The starting design is a 116-residue minibinder that lays a beta sheet against its target, the protein with UniProt accession B1L550.

Target sequence: MRLPEELLERARDIHSEAPSHRIKLDRVGSFGLKVPVEFKGFLLLAEADVWVSLPEGRRGVDLSRQVEAIYELSNPPKDPFSLCREAAISLLEKLNYADSSGVSIRFDAPLQDGESLKYYGVEISSIASDEIINKIRVEILGMTACPCTAELIRAYKSSEIAATHTQRSLGILEVSTKAEHPDPDKLASIIERAMSSPLRTYTKRPDEGGLVIRSLSNARLAEDVVREMIHLFLEEFGHLPEDTHILAAVRSMESVHMHDIYAERSFSLDEIRKEISSH

Starting design: STIQVKRLVFGKEVWILIYFDGVPEEVKEKVLEKLLEEIRKIAEELGVTIEYTIKVENGEIRVQIYVKGDDPEKLLEAIARIIELAAELAKKLGDPERAKELKERAKEYIERLKKE

Predicted structure:
Amino acid sequence: MRLPEELLERARDIHSEAPSHRIKLDRVGSFGLKVPVEFKGFLLLAEADVWVSLPEGRRGVDLSRQVEAIYELSNPPKDPFSLCREAAISLLEKLNYADSSGVSIRFDAPLQDGESLKYYGVEISSIASDEIINKIRVEILGMTACPCTAELIRAYKSSEIAATHTQRSLGILEVSTKAEHPDPDKLASIIERAMSSPLRTYTKRPDEGGLVIRSLSNARLAEDVVREMIHLFLEEFGHLPEDTHILAAVRSMESVHMHDIYAERSFSLDEIRKEISSH
Amino acid sequence: STIQVKRLVFGKEVWILIYFDGVPEEVKEKVLEKLLEEIRKIAEELGVTIEYTIKVENGEIRVQIYVKGDDPEKLLEAIARIIELAAELAKKLGDPERAKELKERAKEYIERLKKE
Repeated sequence: MRLPEELLERARDIHSEAPSHRIKLDRVGSFGLKVPVEFKGFLLLAEADVWVSLPEGRRGVDLSRQVEAIYELSNPPKDPFSLCREAAISLLEKLNYADSSGVSIRFDAPLQDGESLKYYGVEISSIASDEIINKIRVEILGMTACPCTAELIRAYKSSEIAATHTQRSLGILEVSTKAEHPDPDKLASIIERAMSSPLRTYTKRPDEGGLVIRSLSNARLAEDVVREMIHLFLEEFGHLPEDTHILAAVRSMESVHMHDIYAERSFSLDEIRKEISSH
Repeated sequence: STIQVKRLVFGKEVWILIYFDGVPEEVKEKVLEKLLEEIRKIAEELGVTIEYTIKVENGEIRVQIYVKGDDPEKLLEAIARIIELAAELAKKLGDPERAKELKERAKEYIERLKKE
């Protein structure tokens, strides 16, 4: 049922009124939108949030224009990074009263894993005002092997036994920058290379043995996984603007404990370079 | 006010969003022709890339101007000249207060360029 257009002449435009309390709002948005994206040849279902700022003198946001800003750009499906930035700009275009806008897009990214696929988590965002700030968070599981237990077992049976506990660990890299979003596959690779071994969708027994041997040969503390992530990130992305902010973290689901271990460091590129150069 | 301008910067790319409200129908086409003519001159003179889109909905004119160039000084000059053009159009549309405000913003961009 469609109501007559003539009613628009008689009804108050509630959104354009001044509010009773003249308080600006930082984010007014539509969250949890389903959008299709095309990523590296795959058609994926993503989840998006869109928002704008709202000045003190405007009562409400035109929410239909807000949703329109991303849906007009999502058909046909396109690259999620382009969609993210273009939608953030479109929000400001469509909603002239807004000083800033934001778009977040979340999806599971495929990676080739032998003859099958594995997936890792990606969330990207673009925040537009005088400048555009791009943020990306990548989460991927890897294998870690405990070096403390490995050393104890070596000492117990001096070179006869190579053993330690292994477990899944979730690696996290989050980057906020005024440059293009870093390639999520490169961020995922940094995380996996910092771990003791990558995880596979499935393995046959010879390949599984190889993974275990690799992890034992590359046993690392959770703290050192984070340090290695930072080292590798700086090698690959040290060219980003100096005020780029990074978070590197690991949550290790320790196979011999009832609880997880967590390590984290956040920094700007300027900050970490000064820290490293002071040694 | 009759004209609102937003500017967004990403690296060597700049978006300038211009909104016209309350433009009389009889001058609408002439305002847009003047805007586009001057934009083309700016692109040619400064050696920057300029692309644009124009939407007209419910009496509102929205113009998105995309500017890209390798030379930051040329980008700042292009931005300043586009904002100055918006000021000229605001004056022609009977909003001298907005015209003055936009002209001051354009001067600020030029002053920044001179100090570099």

All structures here are computed, and every verdict on binding comes from a prediction about the interface, not a measurement.

On the binder's first strand, Lys6 hydrogen-bonds to the backbone of target Leu92, Leu95, Asn96 and Ala98, while Leu8, Val9 and Phe10 lie along neighbouring surface. Binder Trp15, Leu17 and Tyr19, on the second strand, cover the target helix bearing Ile89, Leu92 and Glu93, which the fourth strand also reaches. Each design below is made from the best so far, called the reference, and compared with it.

## Design 1: Q64Y

Binder Gln64, on the fourth strand, only grazes target Ile89 and Glu93. Assume Q64Y is introduced. Is binding predicted to drop?

Prediction: Yes, it is predicted to drop sharply. The binder can no longer be placed reliably on the target. An aromatic ring may fit poorly beside the helix, but there are no dependable contacts to confirm this.

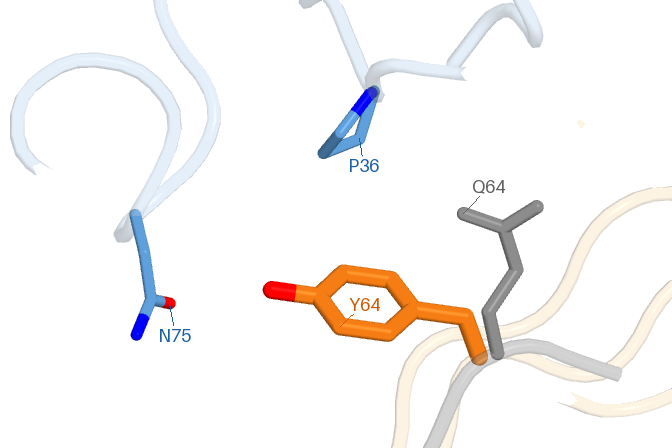
Q64Y, with the old binder laid onto the new pose, shows the old side chain in gray, the new one in orange, and target Pro36 and Asn75 in blue. Throughout, dashed lines are the polar contacts of just the one model drawn; the text counts only contacts that most of the models share.

## Design 2: V9K

Binder Val9 forms backbone-to-backbone hydrogen bonds with target Asp130 and Ile132. Is the V9K variant an improvement over the reference?

Prediction: No, its predicted binding is on par. Lys9 keeps those bonds, probably because they depend little on the side chain. Binder Arg7 gains a hydrogen bond to the backbone of target Asp130, and binder Lys55 meets target Glu93, without evident benefit. The starting design remains the reference.

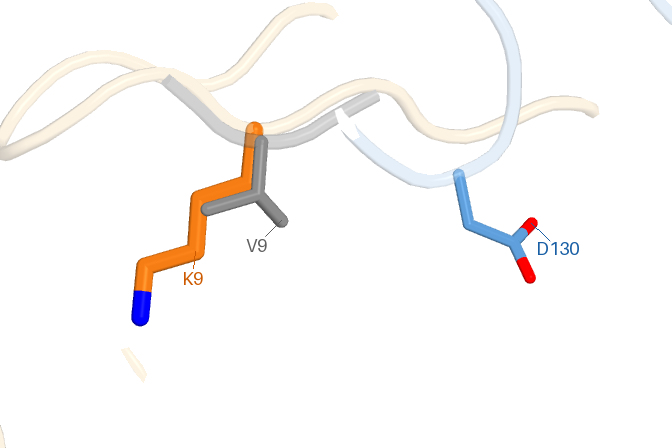
V9K is shown beside target Asp130.

## Design 3: Q64H

Binder Gln64 sits just within reach of target Ile89 and Glu93. True or false: with Q64H, the binder no longer binds as well as the reference.

Prediction: True, it is expected to bind far less well. No trustworthy bound arrangement emerges. Histidine, like tyrosine, replaces a flexible side chain with a ring, which may be hard to accommodate here.

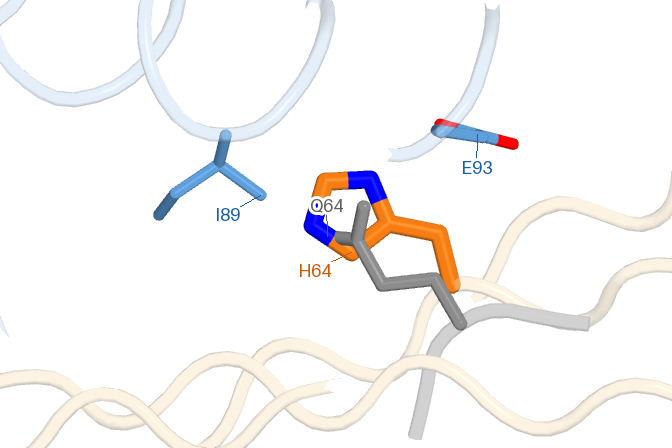
Q64H is shown with target Ile89 and Glu93.

## Design 4: Q64R

How would binding shift if the binder took on Q64R, replacing the glutamine that brushes target Ile89 and Glu93?

Prediction: It is expected to strengthen. Arg64 rests against target Glu93 and forms a salt bridge with it. A long, flexible, positive side chain seems to turn a marginal contact into a useful one. Q64R is carried forward in the new reference.

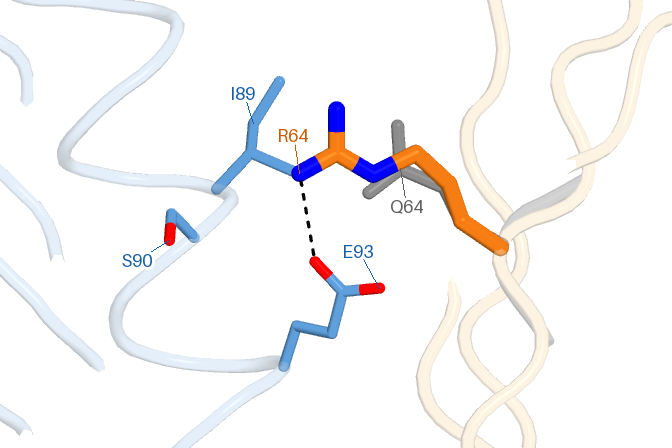
Q64R is shown with target Ile89, Ser90 and Glu93.

## Design 5: L17M

Binder Leu17, on the second strand, lies against target Leu92 and Glu93. Is binding gained or reduced with L17M?

Prediction: Neither; modelled binding is about the same. Met17 keeps the contact with target Glu93 but not Leu92. The binder's first strand adjusts: Lys6 meets target Leu92, Leu8 trades target Leu92 and Ala128 for Ile89 and Asp130, and Val9 loses its bond to target Ile132. Methionine appears to be an adequate hydrophobic stand-in, but the reference keeps leucine.

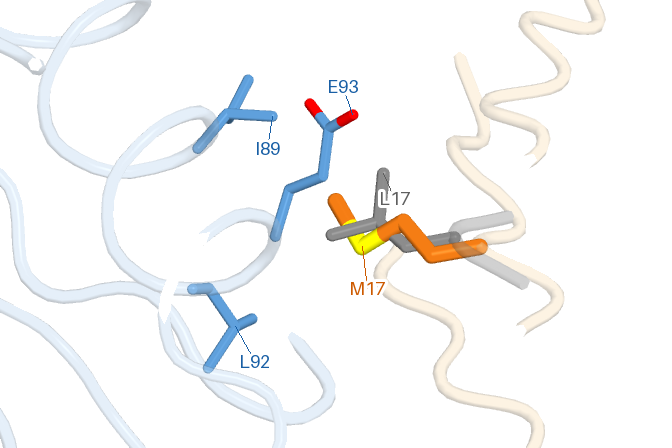
L17M is shown with target Ile89, Leu92 and Glu93.

## Design 6: L17K

Suppose L17K replaces the same binder leucine, which touches target Leu92 and Glu93. Would that be an upgrade for binding?

Prediction: No, it is a large predicted downgrade, and the binder's position becomes uncertain. Although lysine could in principle pair with target Glu93, burying a charge next to target Leu92 probably costs more than such a pairing would repay.

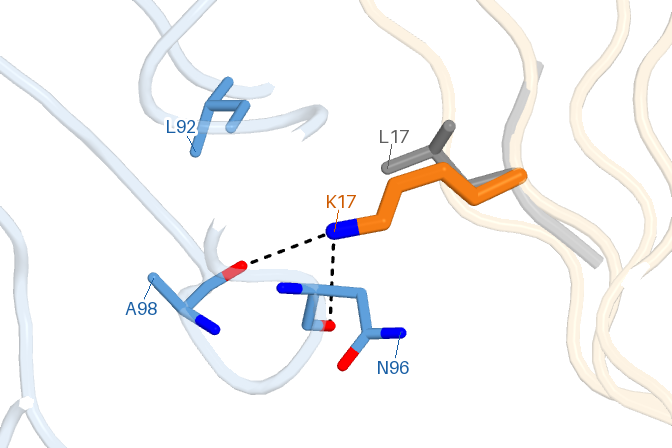
L17K is shown with the old binder laid onto the new pose, alongside target Leu92, Asn96 and Ala98.

## Design 7: R64N

Binder Arg64 leans on target Glu93 and pairs with its charge. Assume R64N is introduced. Is binding predicted to drop?

Prediction: Yes, it is predicted to fall steeply, leaving no reliable model of the complex. Asparagine is short and neutral, so it cannot keep the salt bridge. Since neutral glutamine does support a bound arrangement, the shorter reach may matter as well as the lost charge.

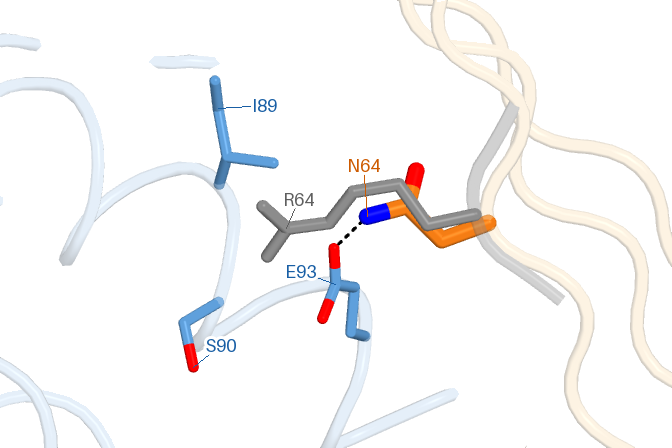
R64N is shown with target Ile89, Ser90 and Glu93.

## Design 8: L17F

The reference still has Leu17 against target Leu92 and Glu93. Is the L17F variant an improvement?

Prediction: Yes, predicted binding improves. Phe17 touches target Ile89 as well as Leu92 and Glu93, suggesting that a larger hydrophobic side chain covers the helix better. Binder Tyr19 gains a hydrogen bond to the backbone of target Glu93, and binder Lys6 settles against target Leu92. Binder Leu8 moves from target Leu92 and Ala128 to Asp130, and binder Val9 loses its bond to target Ile132. L17F joins Q64R in the reference.

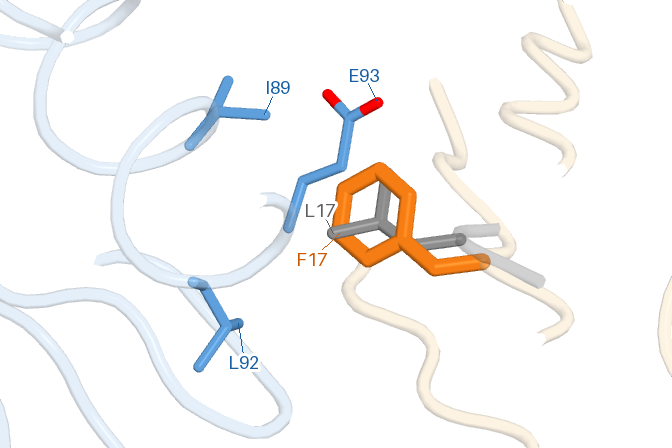
L17F is shown with target Ile89, Leu92 and Glu93.

## Design 9: R7A

In the reference, binder Arg7 on the first strand forms a salt bridge with target Asp130. True or false: with R7A, the binder no longer binds as well.

Prediction: False; it is predicted to bind better. Ala7 only skims target Ser129 and Asp130, so the contacts do not explain the gain. Possibly the salt bridge does not repay the cost of holding a long side chain in place. R7A is carried forward too.

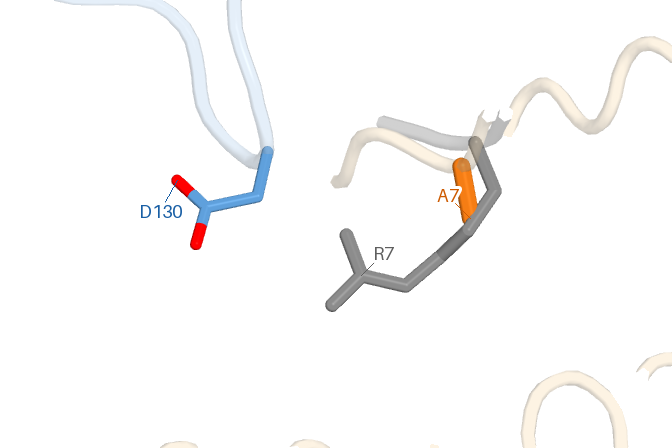
R7A is shown beside target Asp130.

## Design 10: F10S/E13Q

Binder Phe10 nestles among target Arg85, Ile132, Ala179 and Glu180, while binder Glu13, on the second strand, now has no lasting target contact. How would binding shift with F10S/E13Q?

Prediction: It is expected to weaken. Ser10 reaches only target Ile132, and Gln13 hydrogen-bonds to target Arg85. Binder Arg62 gains contact with target Lys94, while binder Glu60 loses its hydrogen bond to target Asn96. Losing the ring's broad surface is a plausible cause, though this design cannot separate the two substitutions.

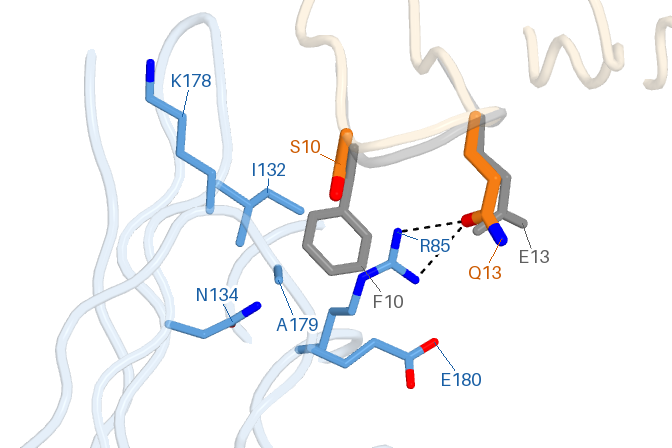
F10S/E13Q is shown with target Arg85, Ile132, Asn134, Lys178, Ala179 and Glu180.

## Design 11: F10M

The ring of binder Phe10 spans target Arg85, Ile132, Ala179 and Glu180. Is binding gained or reduced with F10M alone?

Prediction: Computed binding is reduced. Met10 keeps these partners except Ala179, and the bond from binder Glu60 to target Asn96 is again lost. Hydrophobicity alone seems insufficient, and a flat ring probably fills this site better than a flexible chain.

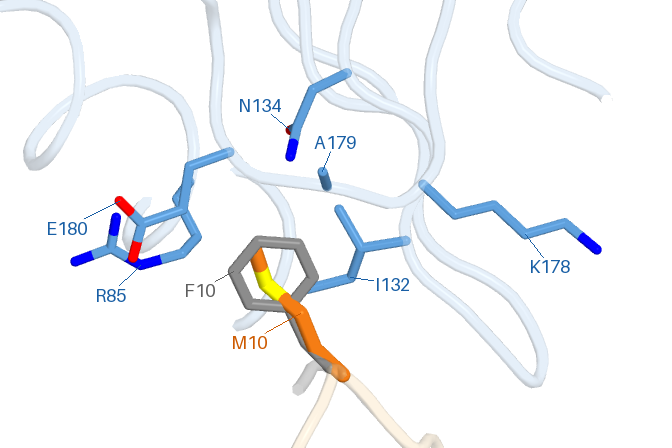
F10M is shown with target Arg85, Ile132, Asn134, Lys178, Ala179 and Glu180.

## Design 12: R62H

Binder Arg62, on the fourth strand, presses against target Glu93 and forms a salt bridge with it, close to the positive charge of target Lys94. Suppose R62H is swapped in. Would that be an upgrade?

Prediction: No, it is a predicted downgrade. His62 makes no persistent target contact. Hydrogen bonds from binder Tyr19 to the target Leu92 backbone and from binder Glu60 to target Asn96 also disappear. Reaching Glu93 apparently outweighs any repulsion from Lys94.

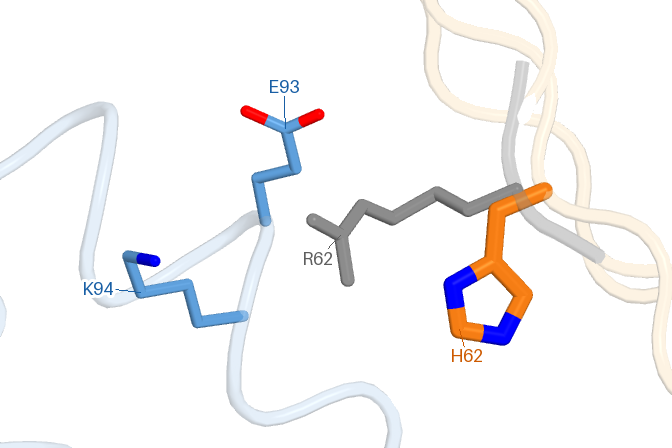
R62H is shown with target Glu93 and Lys94.

## Design 13: L8I/F10W

Binder Leu8 touches target Asp130 and Ile132, and binder Phe10 touches target Arg85, Ile132, Ala179 and Glu180. Is the L8I/F10W variant an improvement over the reference?

Prediction: No, modelled binding is about level. Ile8 contacts target Ile89, Leu92, Glu131 and Ile132. Trp10 keeps phenylalanine's partners and adds a hydrogen bond to the backbone of target Lys178, while binder Glu60 loses its bond to target Asn96. This fits a preference for an aromatic residue at position 10, although the substitutions could be offsetting each other. Neither is kept.

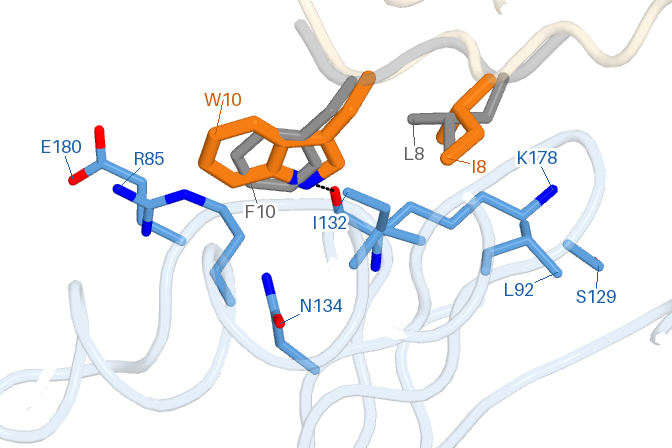
L8I/F10W is shown with target Arg85, Leu92, Ser129, Ile132, Asn134, Lys178 and Glu180.

## Design 14: W15M

Binder Trp15, on the second strand, rests on target Ile89. True or false: with W15M, the binder no longer binds as well as the reference.

Prediction: True, it is predicted to bind less well. Met15 hardly reaches target Ile89. Binder Phe10 takes up contact with Ile89 and leaves target Arg85, Ala179 and Glu180. The tryptophan may therefore both cover the helix and hold the neighbouring ring in place.

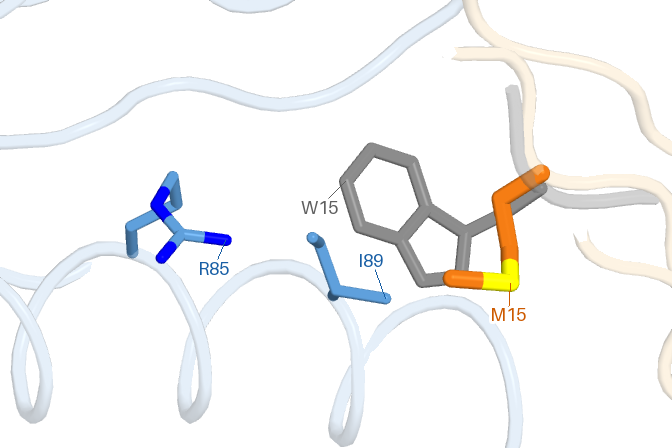
W15M is shown with target Arg85 and Ile89.

## What the predictions favor

The best design overall is Design 9, which carries R7A/L17F/Q64R. It is predicted to bind far better than the starting design, with a confidently modelled interface.

Final design: STIQVKALVFGKEVWIFIYFDGVPEEVKEKVLEKLLEEIRKIAEELGVTIEYTIKVENGEIRVRIYVKGDDPEKLLEAIARIIELAAELAKKLGDPERAKELKERAKEYIERLKKE

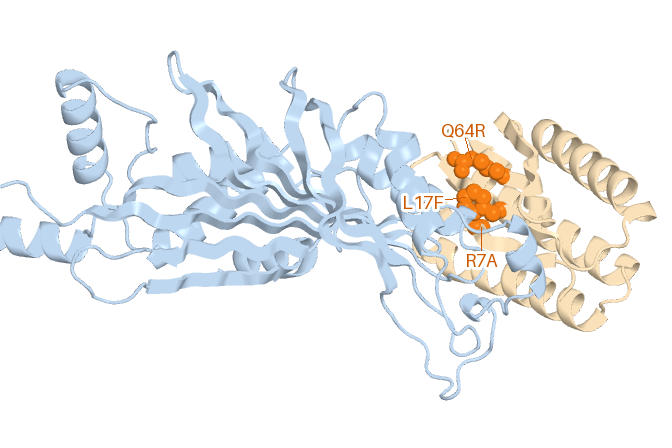
The whole final complex is shown with the target in pale blue, the binder in pale orange, and the side chains that differ from the start as orange spheres.

The predictions favor long, positive side chains facing target Glu93, supplied by binder Arg62 and Arg64. They also favor aromatic residues at binder position 10, between target Arg85, Ile132 and the Ala179–Glu180 loop, and at position 15, over target Ile89. Binder position 17 should be hydrophobic, and phenylalanine does best of those tried, although in the final model it retains contact only with target Glu93.

Binder Lys6 and Tyr19 hydrogen-bond to the target backbone around the end of the helix, but no substitution tests their importance. Binder position 9 bonds through its own backbone and tolerates lysine, while position 7 does better with alanine than with arginine despite the lost salt bridge.

On the binder, the predictions argue against tyrosine, histidine or asparagine at 64, histidine at 62, lysine at 17, and giving up the aromatic rings at 10 and 15.